Client: The target is a phage tail protein, or possibly one domain of it: MMIAFYDNQPAKLEAVGNGSYVYRFNIQKVEKPATVEPSELASDDEAPVQEQWKCEEATVWAPLSSNKITETVITEKWDNNREQKLVNEFNAANLGMIGGAKSSEEAKAKIEAYKAYLSERATLKAQVDADCLEYGIL

The starting nanobody, numbered sequentially like the target, is: DVQLVESGGGVVQPGGSLRLSCVASGYPFSDLLLGWYRQAPGKEREKVAHINSESTTDYADSAKGRFTISRDESKNTVYLQMNSLRPEDTAAYYCRAFHVPTVKIYWGQGTLVTVSS

Consultant: All the structures and binding effects we discuss come from computation, not from measurement.

Client: What does P101F do in the binder's CDR3?

Consultant: It is predicted to impair binding severely. Pro101 only grazes the target's Ala15 and Tyr21, and with phenylalanine the model cannot place the binder reliably. Such light contacts don't explain the loss, though the bulky ring may be hard to accommodate.

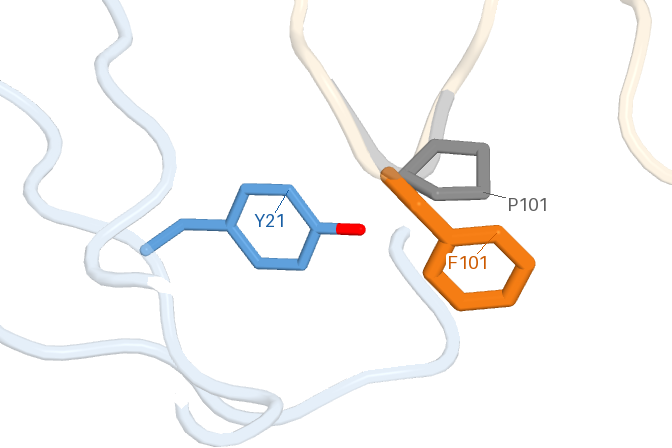
P101F is shown near the target's Tyr21, with the old side chain gray, the new one orange and target residues blue. These views use one predicted model apiece and draw its polar contacts as dashes; the description keeps to bonds found in a majority of the models.

Client: And R96I, also in CDR3?

Consultant: This mutation is predicted to be highly damaging. The binder's Arg96 hydrogen-bonds to the backbone of the target's Glu134 and Tyr135, at the end of a helix. Isoleucine's side chain cannot donate hydrogen bonds, which probably explains why no dependable pose emerges.

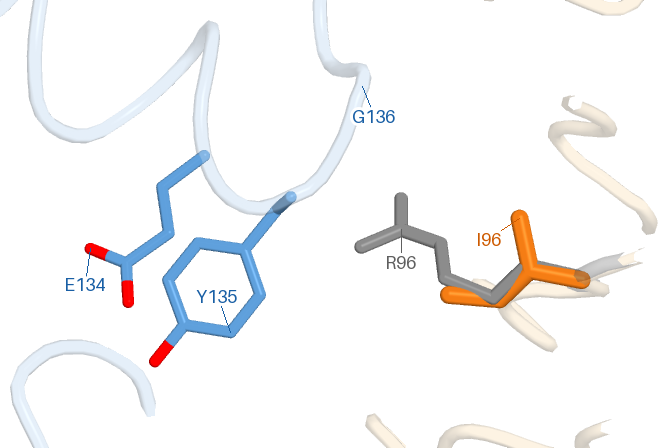
R96I is laid onto the earlier design's pose beside the target's Glu134, Tyr135 and Gly136.

Client: How does L33E fare in CDR1?

Consultant: It is predicted to impair binding sharply. The binder's Leu33 rests against the target's Ile137, a hydrophobic pairing, while the glutamate variant has no clear docking position. A charge would presumably give up water there and get nothing in return.

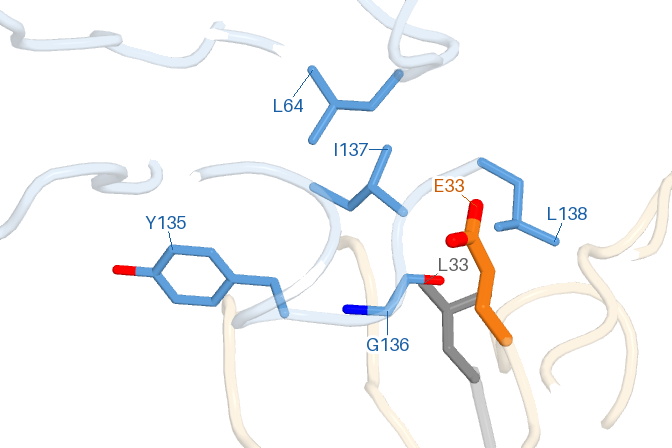
L33E is shown with the target's Leu64, Tyr135, Gly136, Ile137 and Leu138.

Client: What about R96E?

Consultant: That is predicted to be very damaging, and the pose becomes uncertain. Arginine donates hydrogen bonds to the target's Glu134 and Tyr135 backbone, whereas glutamate is an acceptor. Its negative charge would likely be unwelcome near those carbonyl oxygens.

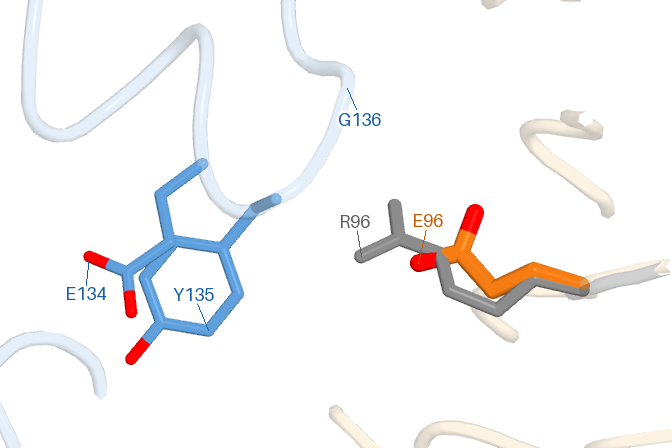
R96E is overlaid on the earlier pose, with the target's Glu134, Tyr135 and Gly136.

Client: In CDR2, what happens with T56F?

Consultant: The mutation is predicted to impair binding, though less drastically. The binder's Thr56 lies against Leu138, the last residue of the target chain shown. Phenylalanine could suit a leucine chemically, but it yields no trustworthy pose, so the ring may be too large for this spot.

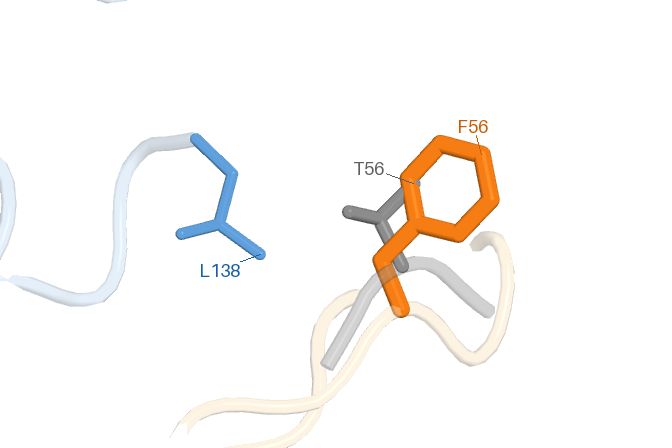
T56F is shown beside the target's Leu138.

Client: And N52F, in the same loop?

Consultant: It is predicted to be severely damaging. The binder's Asn52 also touches the target's Leu138, and the variant cannot be docked with confidence. Replacing a small polar side chain with a ring might crowd the site or disturb CDR2.

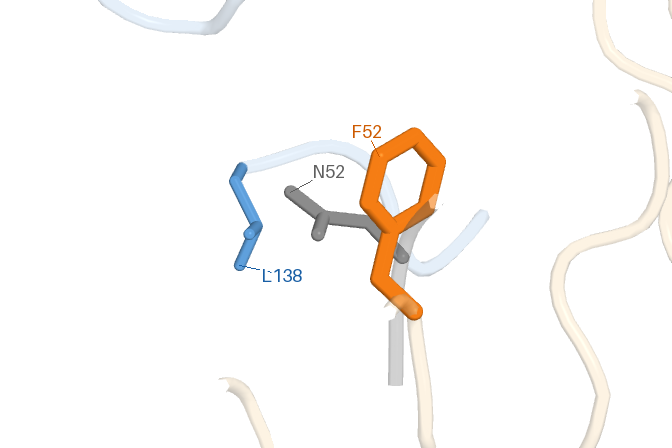
N52F is shown next to the target's Leu138.

Client: What does R96M give?

Consultant: Methionine is predicted to impair binding greatly and leaves the placement unresolved. It is long and flexible like arginine, but has no donor for the target's Glu134 and Tyr135 backbone. Reach alone appears insufficient.

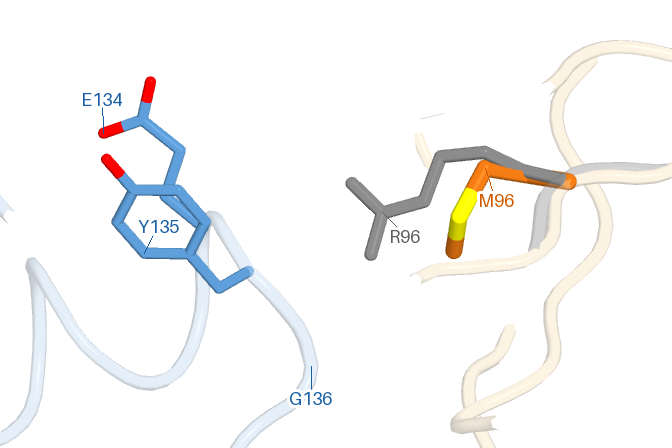
R96M is superimposed on the earlier pose near the target's Glu134, Tyr135 and Gly136.

Client: How about H50I in CDR2?

Consultant: H50I is predicted to improve binding, and this variant becomes the current lead. His50 lies against the target's Gly136, and isoleucine keeps that contact while also reaching Leu138. Elsewhere, the binder's Val103 gains contact with the target's Tyr135, and its Asn52 loses touch with Leu138. An aliphatic side chain plausibly suits this nonpolar stretch better than a polar imidazole.

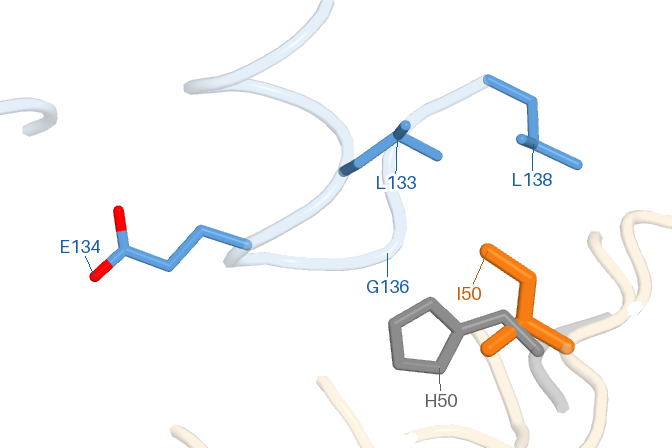
H50I is shown with the target's Leu133, Glu134, Gly136 and Leu138.

Client: With Ile50 in place, what does R96K do?

Consultant: It is predicted to be damaging relative to the current lead. Lysine keeps the hydrogen bond to the target's Glu134 backbone but loses the one to Tyr135, although the binder's Asn52 regains contact with Leu138. The positive charge survives, so the likely difference is arginine's broad guanidinium group, which can bridge neighboring carbonyls.

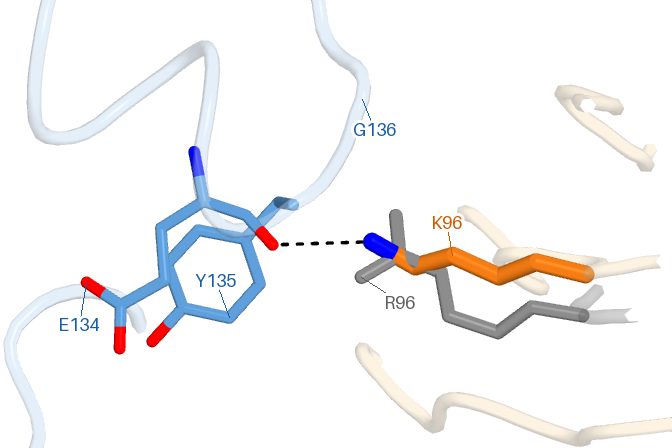
R96K is shown beside the target's Glu134, Tyr135 and Gly136.

Client: And F98Y in CDR3?

Consultant: This mutation is predicted to impair binding heavily. The binder's Phe98 nestles against the target's Tyr135 and Ile137, but with tyrosine no reliable complex emerges. The added hydroxyl may lack either room or a polar partner.

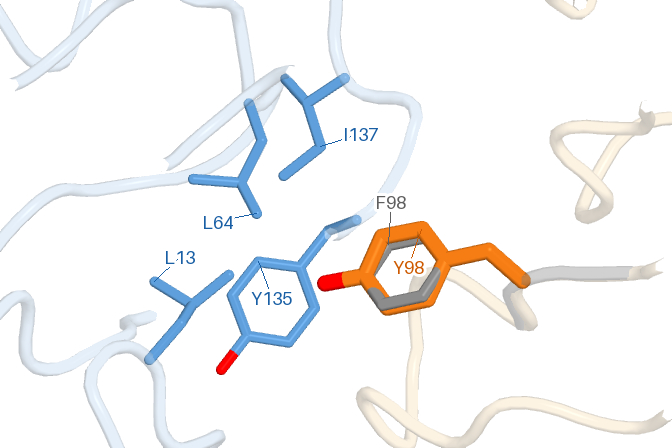
F98Y is laid onto the earlier pose among the target's Leu13, Leu64, Tyr135 and Ile137.

Client: What is the outcome for P101M?

Consultant: It is predicted to be tolerated, with essentially no change, so the current lead stands. Proline brushes the target's Ala15 and Tyr21, and methionine brushes only Ala15. Proline thus seems dispensable, and a flexible chain may fit where phenylalanine's rigid ring does not, although that variant also lacks Ile50.

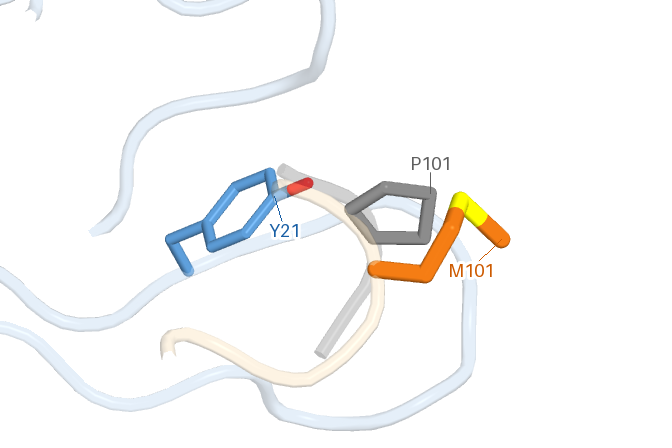
P101M is shown near the target's Tyr21.

Client: What about F98L?

Consultant: Leucine is predicted to be advantageous, so the current lead now carries H50I and F98L. It touches the same target residues as phenylalanine, Tyr135 and Ile137, so the contacts alone don't explain the gain. Taken with the tyrosine result, it suggests a snug site that prefers a smaller, nonpolar side chain.

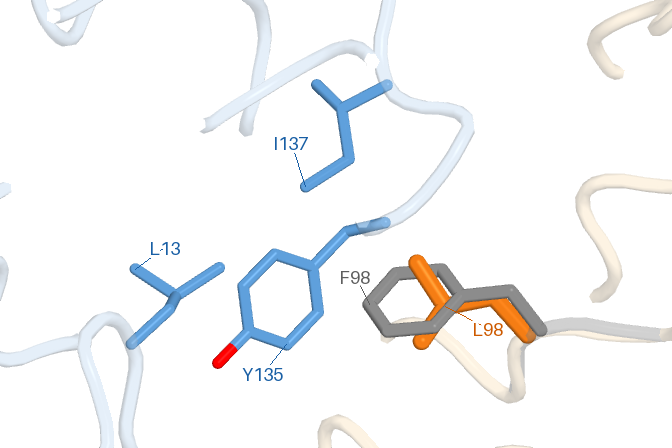
F98L is shown with the target's Leu13, Tyr135 and Ile137.

Client: How does L33K compare with that design?

Consultant: It is predicted to be strongly damaging. Leucine's contact with the target's Ile137 gives way to an uncertain pose. Since glutamate behaves similarly, the trouble is probably a charge of either sign against this hydrophobic surface.

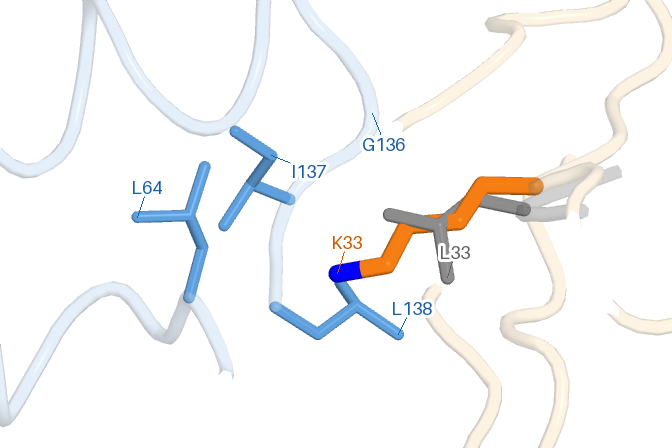
L33K is shown with the target's Leu64, Gly136, Ile137 and Leu138.

Client: And L33F?

Consultant: L33F is predicted to improve binding and joins H50I and F98L in the current lead. Phenylalanine, like leucine, sits against the target's Ile137. No new partner accounts for the gain, but the broader ring may cover that side chain more fully while keeping the site nonpolar.

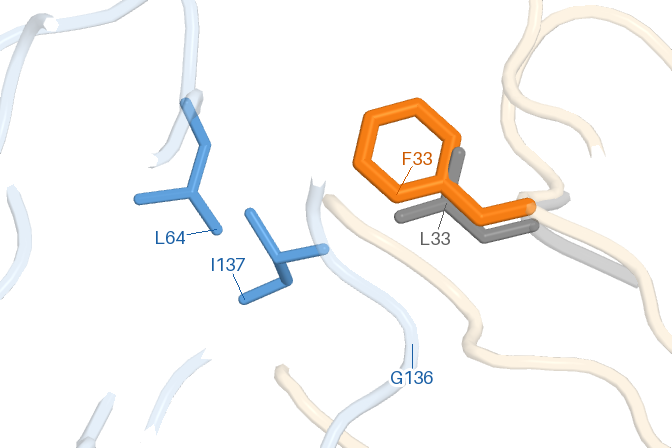
L33F is shown with the target's Leu64, Gly136 and Ile137.

Client: What does T56E do?

Consultant: It is predicted to be tolerated, leaving binding about the same, and is not carried forward. Threonine's contact with the target's Leu138 fades to a light touch with glutamate. Perhaps this flexible, charged side chain can turn toward water, an arrangement less suited to the phenylalanine tried on the starting design.

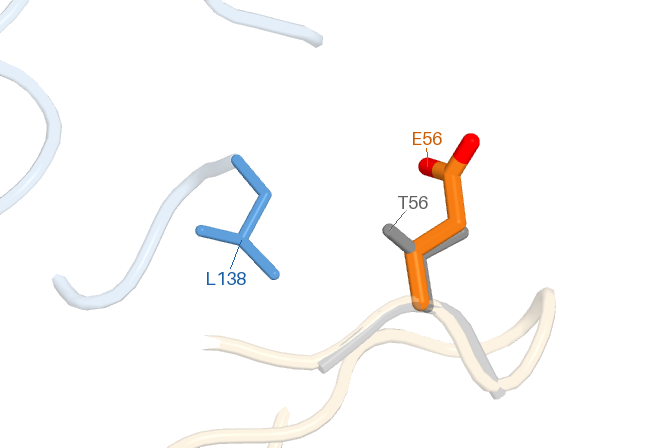
T56E is shown beside the target's Leu138.

Client: And R96V?

Consultant: Valine is predicted to impair binding profoundly, with no credible pose. Short and nonpolar, it cannot replace arginine's hydrogen bonds to the target's Glu134 and Tyr135 backbone, in keeping with the other substitutions here.

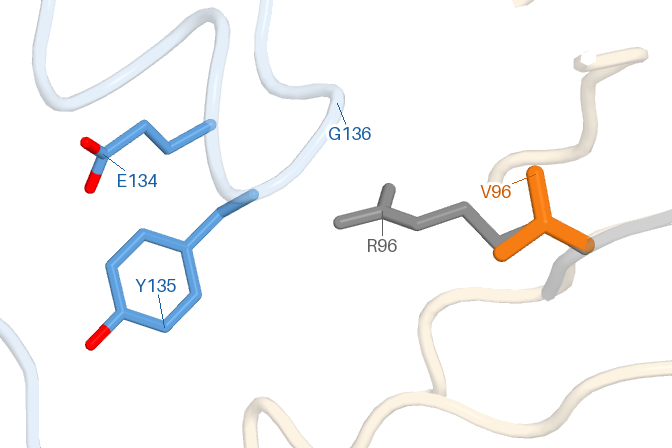
R96V is overlaid on the earlier pose beside the target's Glu134, Tyr135 and Gly136.

Client: Which design is best overall?

Consultant: The one combining L33F, H50I and F98L, which is predicted to bind far better than the start and has a confidently modelled interface. Its sequence is: DVQLVESGGGVVQPGGSLRLSCVASGYPFSDLFLGWYRQAPGKEREKVAIINSESTTDYADSAKGRFTISRDESKNTVYLQMNSLRPEDTAAYYCRALHVPTVKIYWGQGTLVTVSS

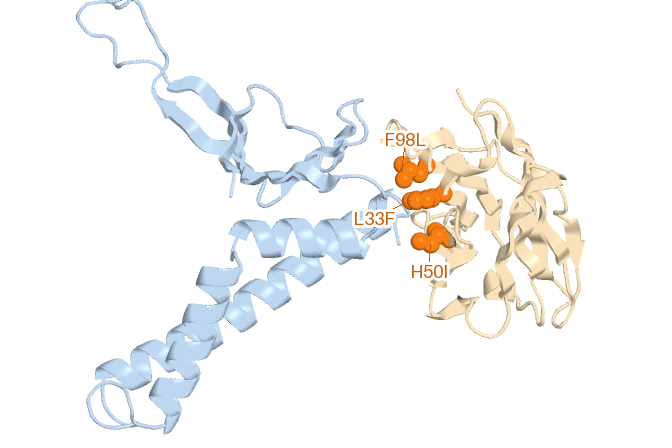
The whole final complex is shown with the target pale blue, the binder pale orange and the side chains that differ from the start as orange spheres.

Client: What does this target want from a binder?

Consultant: The predictions favor polar anchors set among well-fitted hydrophobic contacts, mostly on the target's stretch from Glu134 to Leu138. On the binder, they favor Arg96 for hydrogen bonds to the Glu134 and Tyr135 backbone, which even lysine only partly supplies. Around it they favor aromatic Phe33 against Ile137, aliphatic Ile50 against Gly136 and Leu138, and compact Leu98 against Tyr135 and Ile137.

Other binder residues complete the modelled interface, though no variant tests them. Val100 makes a backbone hydrogen bond to the target's Tyr21 and touches Leu64, and Val103 meets Leu13, Ala15, Tyr21 and Tyr135. Ile105 rests on Tyr135, and Asp58 on Leu138.

Binder positions 56 and 101 accept glutamate and methionine respectively, without predicted gain. The predictions argue against replacing Arg96, putting a charge at 33 or tyrosine at 98, and introducing phenylalanine at 52, 56 or 101.